# Amino acid replacements in a minibinder against an ATP-dependent DNA ligase

The target is an ATP-dependent DNA ligase from an unclassified Phycicoccus, possibly just one domain of the protein. Its binding site combines strands and loops, with exposed prolines and hydrophobic side chains among charged ones.

Target sequence: MSVEQGSGRPVFVLHEHDKPQHHFDLRLEEDGVLRSWAVPRGLPTSPAKDRLAVPVDDHALDHATYEDETKSIADAGWWELEDRNDRRTVFVLHGRRGARRYALVSTEQGALLHLLKDQPHT

Starting binder, 84 residues and largely helical: QELLRAFGGISKEDLAAEILIIAIVMYAYYRENGDDGSDDARRRFRRFLRQAKRILRANGIPIEEFRKKLNPDDFAELYDALEQ

Computed backbone of the complex, before any changes:
């Protein structure tokens, strides 16, 4: 079976950067580009502790597999949208260690990334 | 189901650390791109700085604790912009 144009499984990548300061970028494929956020200390690992996410420039899709001496792929896979309104996007990342559900909440001061308590079965 | 709450929470310490990292990243980008005359990087950096100061004040985080983590020789413009 070939993928139906690949359109049903948009990719995500979590890039890890060593310079200028150690940080992460989350990138989600949407509308033909990688929508990107700087997530300085990576994705949240607990529903009790959110992470700051700051929008940065979109990247071309071929950046999803890019690595060099200072940039590596910390996680990768595909993502799916579950709910979206003007302030909030709820989504699932299907990464190397399974599926995790998050919310990205937009505020006037930026966005916070939240790990939801209710998680999908693997 | 409280799982649908959009916010969990972020401690003052984590917020300050994360803002500092992004400030350093944004400052480096601004330094590399900020002098070309049509400067989107400078506008983004200044907007981020205003937002960062607002967030720090709203959460009772002293800007001086933030500034102490910067080497003023390496980050002079950022260090000075945070003075207040």

All structures and outcomes here are computed by a prediction model, so real binding may differ. Each step alters the baseline, the best design so far.

## Step 1: Ile10Val

The binder's loop residue Ile10 grazes the target's Asp50, Arg51 and Leu52. Under Ile10Val, predicted affinity drops sharply, and the baseline stays. The model can no longer place the binder reliably. Such light contacts hardly explain this, though the lost methyl group may support the loop's shape.

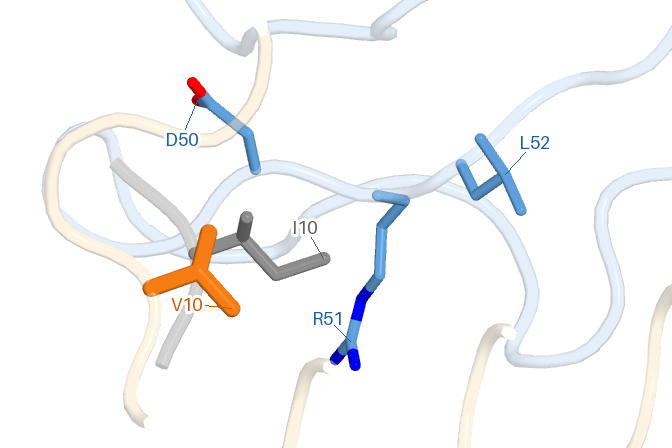
Ile10Val beside target Asp50, Arg51 and Leu52, with the old side chain gray, the new one orange and the target's residues blue. Dashes in these pictures mark polar contacts in a single prediction; the text goes by what most predictions agree on, which may be fewer bonds.

## Step 2: Gln51Asn

Gln51, in the binder's third helix, brushes the target's Glu108 and Gln109. When you put Gln51Asn into the binder, expected affinity falls steeply, so it is discarded. The binding pose becomes uncertain, perhaps because the shorter amide suits a helix less well.

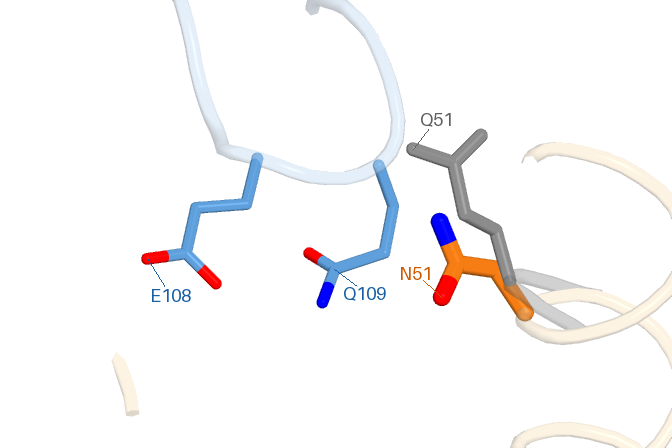
Gln51Asn with target Glu108 and Gln109.

## Step 3: Ala6Leu

Ala6, in the binder's first helix, only skims the target's His114. Following Ala6Leu, the binder is predicted to bind more weakly, and alanine stays. No dependable pose emerges; leucine may be too bulky here.

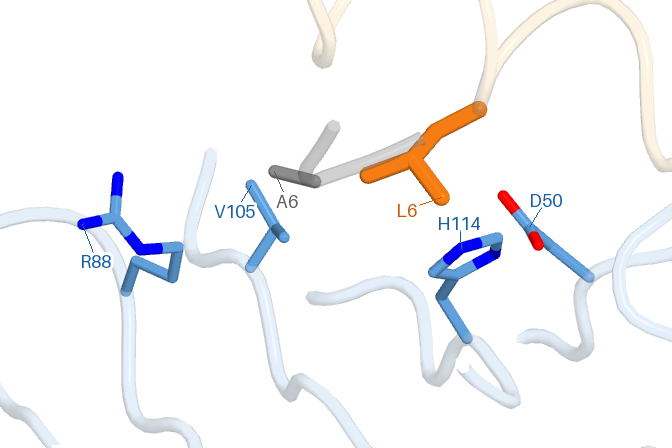
Ala6Leu near target Asp50, Arg88, Val105 and His114.

## Step 4: Ala17Leu

Ala17, in the binder's second helix, just reaches the target's Arg41. From what the model says, Ala17Leu likely enhances binding, and it joins the baseline. Leucine rests against Arg41, which also gains a salt bridge to the binder's Glu18. The larger hydrophobic group probably steadies the arginine's long side chain beside its acidic partners.

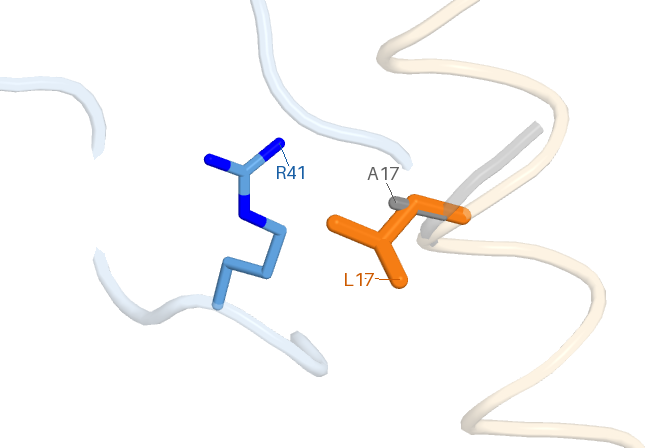
Ala17Leu with target Arg41.

## Step 5: Asn71Lys

The binder's loop residue Asn71 has no lasting contact with the target. Relative to the baseline, Asn71Lys makes the modelled interaction stronger and is carried forward. A backbone hydrogen bond now links this position to the target's Gln21, and the binder's Ile24 settles against the target's Pro20. The positive charge may also suit the target's nearby Asp18.

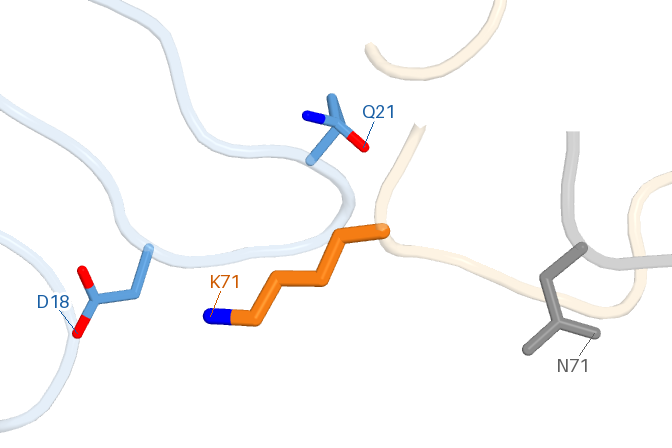
Asn71Lys with target Asp18 and Gln21.

## Step 6: Gly8Leu

Gly8, in the binder's first loop, lies lightly against the target's Pro47, Ala48, Asp50 and His114. Under Gly8Leu, computed affinity goes down greatly, so glycine remains. The model finds no convincing pose. This loop may need glycine's small size or its unusual backbone freedom.

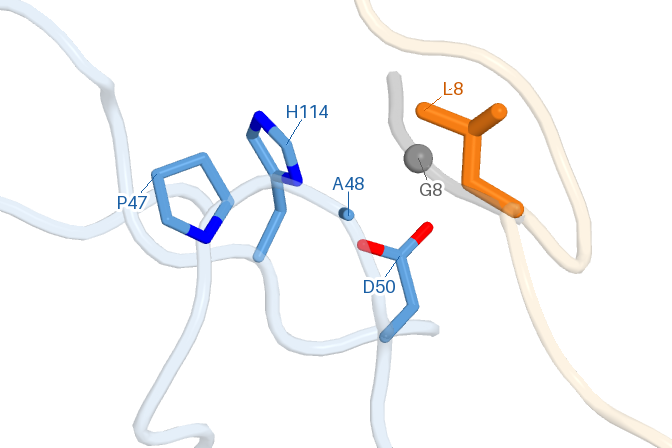
Gly8Leu among target Pro47, Ala48, Asp50 and His114.

## Step 7: Lys71Glu

The binder's Lys71 makes a backbone hydrogen bond with the target's Gln21. When you put Lys71Glu into the binder, predicted affinity falls, and lysine is kept. Glutamate finds no steady partner and the binder's Leu70 leaves Gln21, although its Ile22 gains contact with the target's Ala38. Repulsion from the target's Asp18 is a plausible cause.

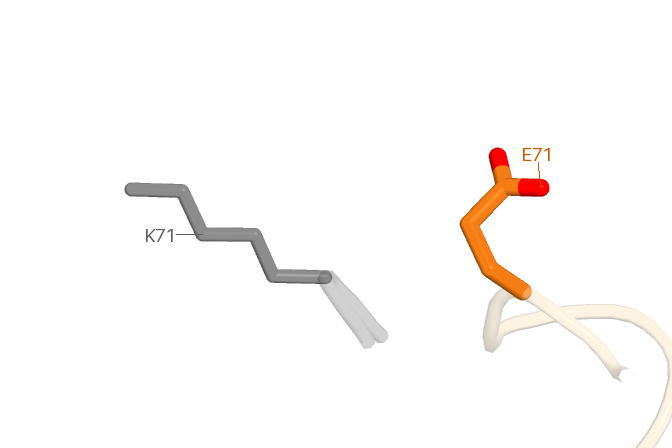
Lys71Glu in close-up, with no target residue near enough to draw.

## Step 8: Glu18Trp + Phe75Leu

The binder's Glu18 lies against the target's Pro40, Arg41 and Leu52, forms salt bridges with Arg41 and Arg51, and hydrogen-bonds to the Leu52 backbone. Phe75, in its fifth helix, covers the target's Pro20. Following Glu18Trp + Phe75Leu, the binder is expected to bind far more weakly, and both are dropped. Its placement becomes unreliable. Tryptophan cannot supply the salt bridges, but the two replacements' effects cannot be separated.

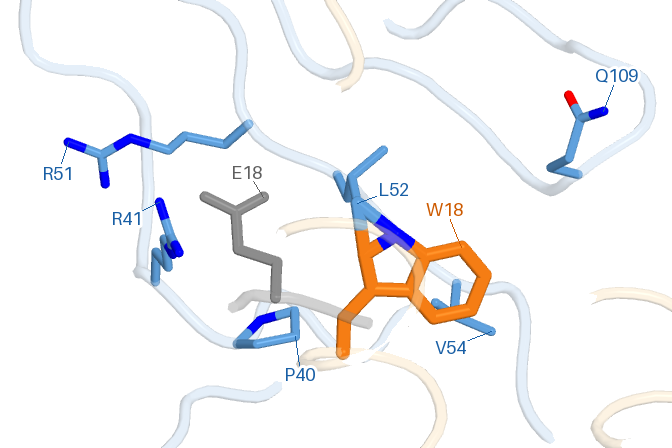
Glu18Trp with target Pro40, Arg41, Arg51 and Leu52.

## Step 9: Asp14Asn

Asp14, in the binder's second helix, forms a salt bridge with the target's Arg41. From what the model says, Asp14Asn likely diminishes binding severely, so the baseline stands. No trustworthy pose remains. Asparagine is almost the same shape as aspartate, which points to the negative charge as the feature that matters.

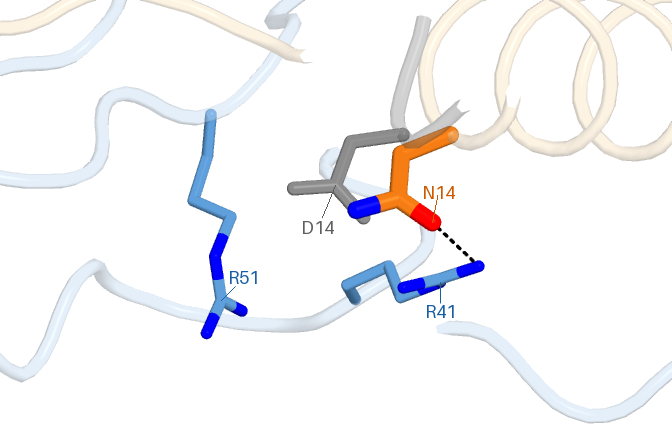
Asp14Asn with target Arg41 and Arg51.

## Step 10: Val25Leu + Asp74Asn

Val25, in the binder's second helix, contacts the target's Pro20 and His23, while Asp74, in its fifth, has no steady target partner. Relative to the baseline, Val25Leu + Asp74Asn makes the predicted interaction stronger, and both are adopted.

Leu25 keeps valine's partners, and Asn74 hydrogen-bonds to the target's Gln21 and Pro20 backbone. The binder's Ile24 gains contact with Gln21, and its Lys71 bonds to the target's Asp18 backbone. Meanwhile, binder residues Glu18, Ile21 and Ile22 let go of the target's Arg51, Arg41 and Leu52, respectively. An amide can donate a hydrogen bond to a backbone carbonyl, as a carboxylate cannot, but either replacement could account for the gain.

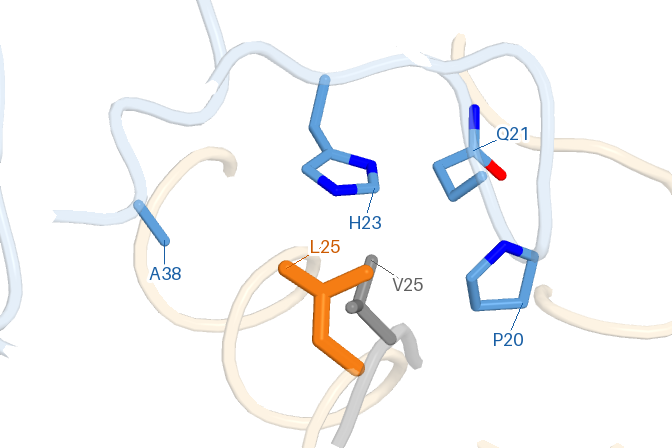
Val25Leu with target Pro20, Gln21, His23 and Ala38.

## Step 11: Leu70Ala

The binder's loop residue Leu70 leans on the target's Gln21. Under Leu70Ala, predicted affinity goes down sharply, and leucine stays. Alanine loses that contact, and the binder's Ile24 and Lys71 lose their contact with the target's Pro20 and Asp18 backbone, respectively. New contacts farther away do not compensate. Leucine probably helps seat this part of the binder against the target loop.

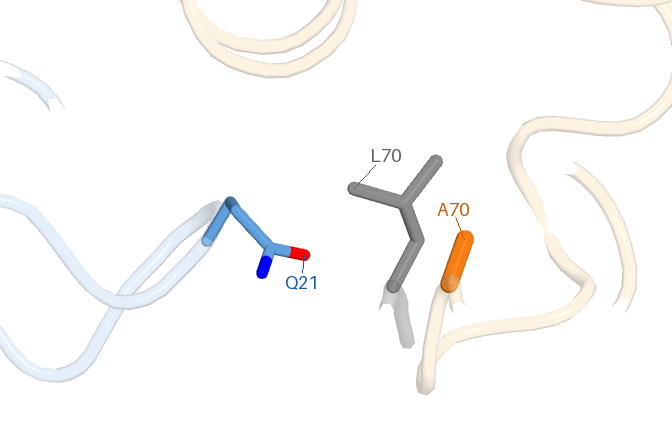
Leu70Ala with target Gln21.

## Step 12: Lys71Pro

In this baseline, the binder's Lys71 holds the target's Asp18 through a salt bridge and a hydrogen bond, and also lies against and bonds to Gln21. When you put Lys71Pro into the binder, modelled affinity falls steeply, so it is set aside. Those contacts vanish, as do the binder's links from Leu70 to the target's Gln21 and from Asn74 to its Pro20. Proline lacks both the charge and a backbone NH, and may distort the loop.

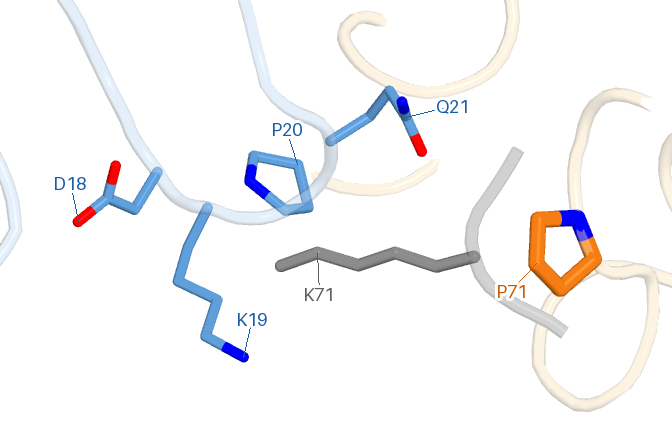
Lys71Pro with target Asp18, Lys19, Pro20 and Gln21.

## Step 13: Phe7Glu + Leu70Phe

The binder's loop residue Phe7 sits against the target's Val105 and His114, and its Leu70 against Gln21. Following Phe7Glu + Leu70Phe, the binder is predicted to bind much more weakly, and neither is kept. Glu7 merely brushes the target's Pro47, His114 and Lys117. Phe70 still meets Gln21, but the binder's Lys71 loses its bond to the Asp18 backbone. Lost hydrophobic cover on Val105, a poorer fit at position 70, or both may be responsible.

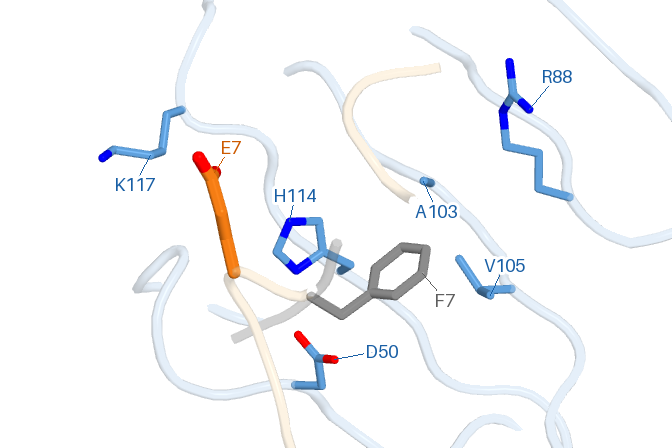
Phe7Glu near target Val105, His114 and Lys117.

## Step 14: Gly8Val + Leu70Ala

The binder's Gly8 now makes backbone hydrogen bonds with the target's Asp50 and His114, while Leu70 contacts Gln21. From what the model says, Gly8Val + Leu70Ala likely diminishes binding greatly, leaving the baseline unchanged. Val8 has no steady contact, the binder's Gly9 loses its backbone pairing with Asp50, and Ala70 scarcely reaches Gln21. Leu70Ala is already costly alone, so valine's share is unclear, though the lost bonds fit a preference for glycine.

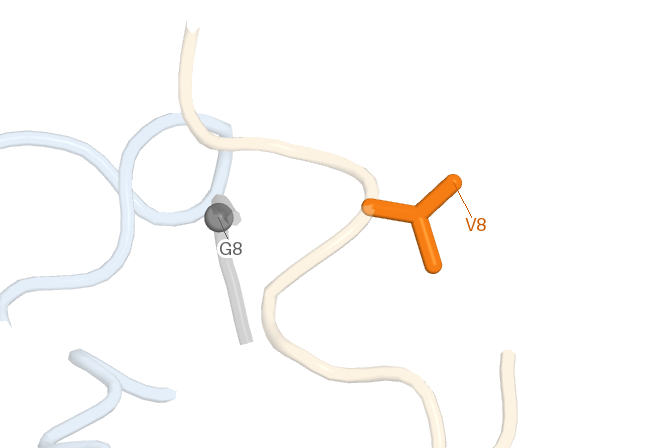
Gly8Val in close-up, with no target residue near enough to draw.

## Step 15: Leu15Tyr

Leu15, in the binder's second helix, grazes the target's Leu52. Relative to the baseline, Leu15Tyr makes the computed interaction neither clearly stronger nor weaker, and it is not adopted. Tyrosine hydrogen-bonds to the target's Gln109, but such a bond may do little more than replace one to water.

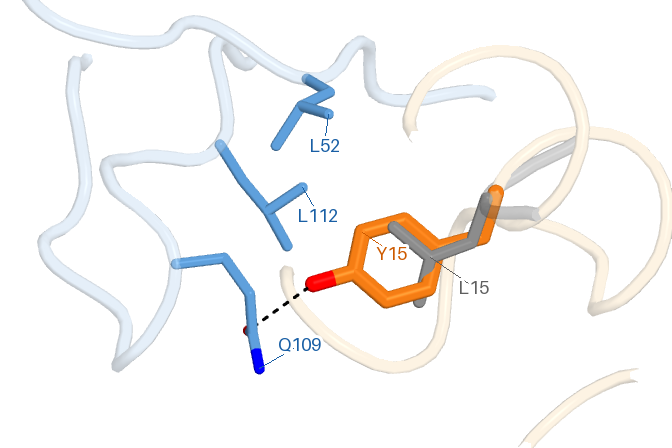
Leu15Tyr with target Leu52, Gln109 and Leu112.

## Step 16: Asp39Glu + Phe48Tyr

In the binder's third helix, Asp39 has no steady target contact and Phe48 rests on the target's Val54. Under Asp39Glu + Phe48Tyr, predicted affinity holds roughly steady, and the baseline is retained. Glu39 also finds no partner, Tyr48 lightly touches the target's Val54 and Gln109, and the binder's Lys69 comes near the like-charged target Arg41. These conservative replacements seem tolerated together.

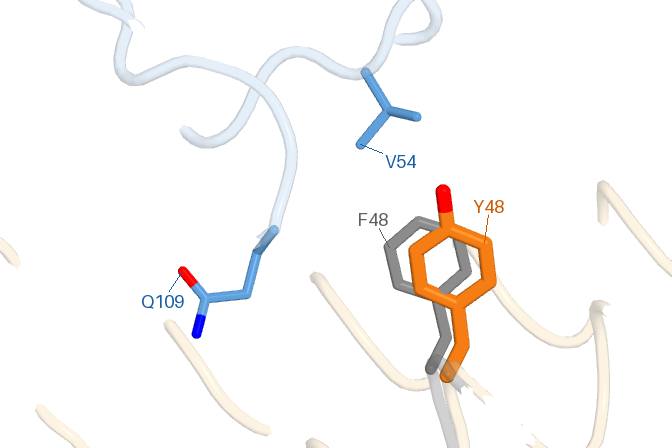
Phe48Tyr with target Val54 and Gln109.

## Step 17: Lys71Phe

The binder's Lys71 engages the target's Asp18 and Gln21. When you put Lys71Phe into the binder, expected affinity falls sharply, so lysine remains. Phenylalanine makes no lasting contact, and the binder's Leu70 and Asn74 lose their links to the target's Gln21 and Pro20, respectively. Salt bridges gained elsewhere do not make up for this. Bulk apparently cannot substitute for a flexible, positive side chain here.

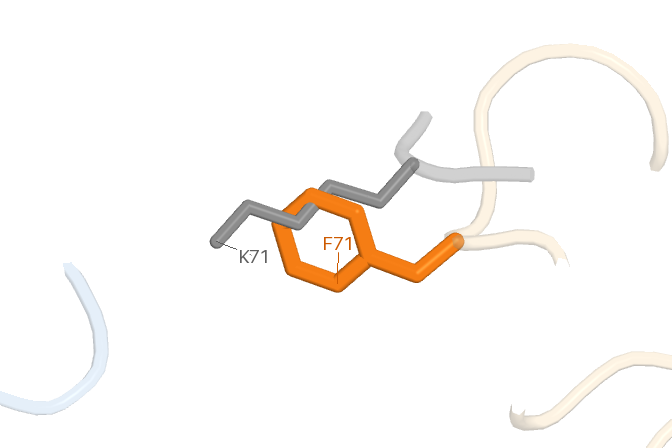
Lys71Phe in close-up, with no target residue near enough to draw.

## Step 18: Phe48Tyr + Ile63Phe

The binder's Phe48 contacts the target's Val54, while Ile63, in its fourth helix, has no steady target contact. Following Phe48Tyr + Ile63Phe, the binder is predicted to bind far more weakly, and both are rejected. Tyr48 keeps Val54 and Phe63 gains no partner, yet the binder's Leu70 and Asn74 both lose the target's Gln21. Since Tyr48 is tolerated in step 16, Phe63 may be disturbing the binder's fold, although it is never tested alone.

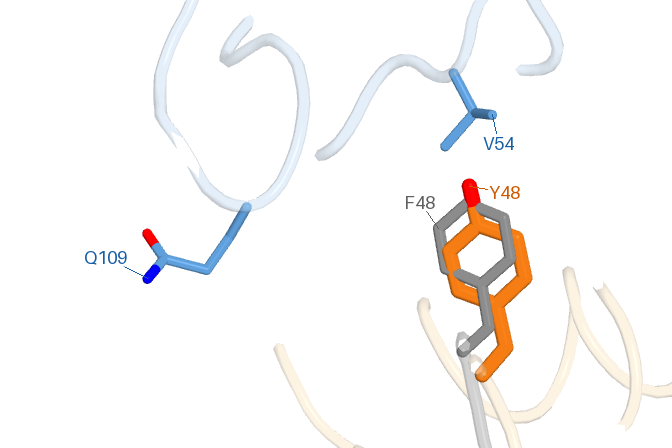
Phe48Tyr beside target Val54 and Gln109.

## The resulting design

The best design carries Ala17Leu + Val25Leu + Asn71Lys + Asp74Asn. It is predicted to bind far better than the starting binder, with a confidently modelled interface.

Final sequence: QELLRAFGGISKEDLALEILIIAILMYAYYRENGDDGSDDARRRFRRFLRQAKRILRANGIPIEEFRKKLKPDNFAELYDALEQ

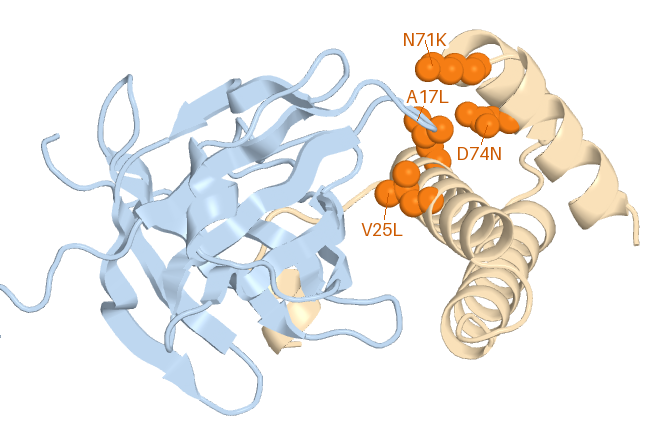
The whole final complex, with the target pale blue, the binder pale orange and the side chains that differ from the start as orange spheres.

## What this target wants from a binder

Around the target's Arg41, the predictions favor acidic binder residues with hydrophobic support: Asp14 and Glu18 supply salt bridges, and Leu17 lies alongside. Binder residues Ile21, Ile22, Ile24, Leu25, Ala28 and Phe48 provide nonpolar cover across the target's Pro20, Pro40 and Val54.

At the target loop from Asp18 to Gln21, they favor a binder with leucine at 70 and positively charged lysine at 71. The hydrogen-bonding Asn74 also fits, though its benefit is seen only together with Leu25. Near the target's Asp50, Val105 and His114, they favor keeping the binder's aromatic Phe7, backbone-bonding Gly8 and Gly9, and Ile10.

The predictions argue against adding bulk at binder positions 6 and 8, neutralizing Asp14, shortening Ile10, Gln51 or Leu70, and placing glutamate, proline or phenylalanine at 71. Even a residue with only faint target contact can be costly to replace.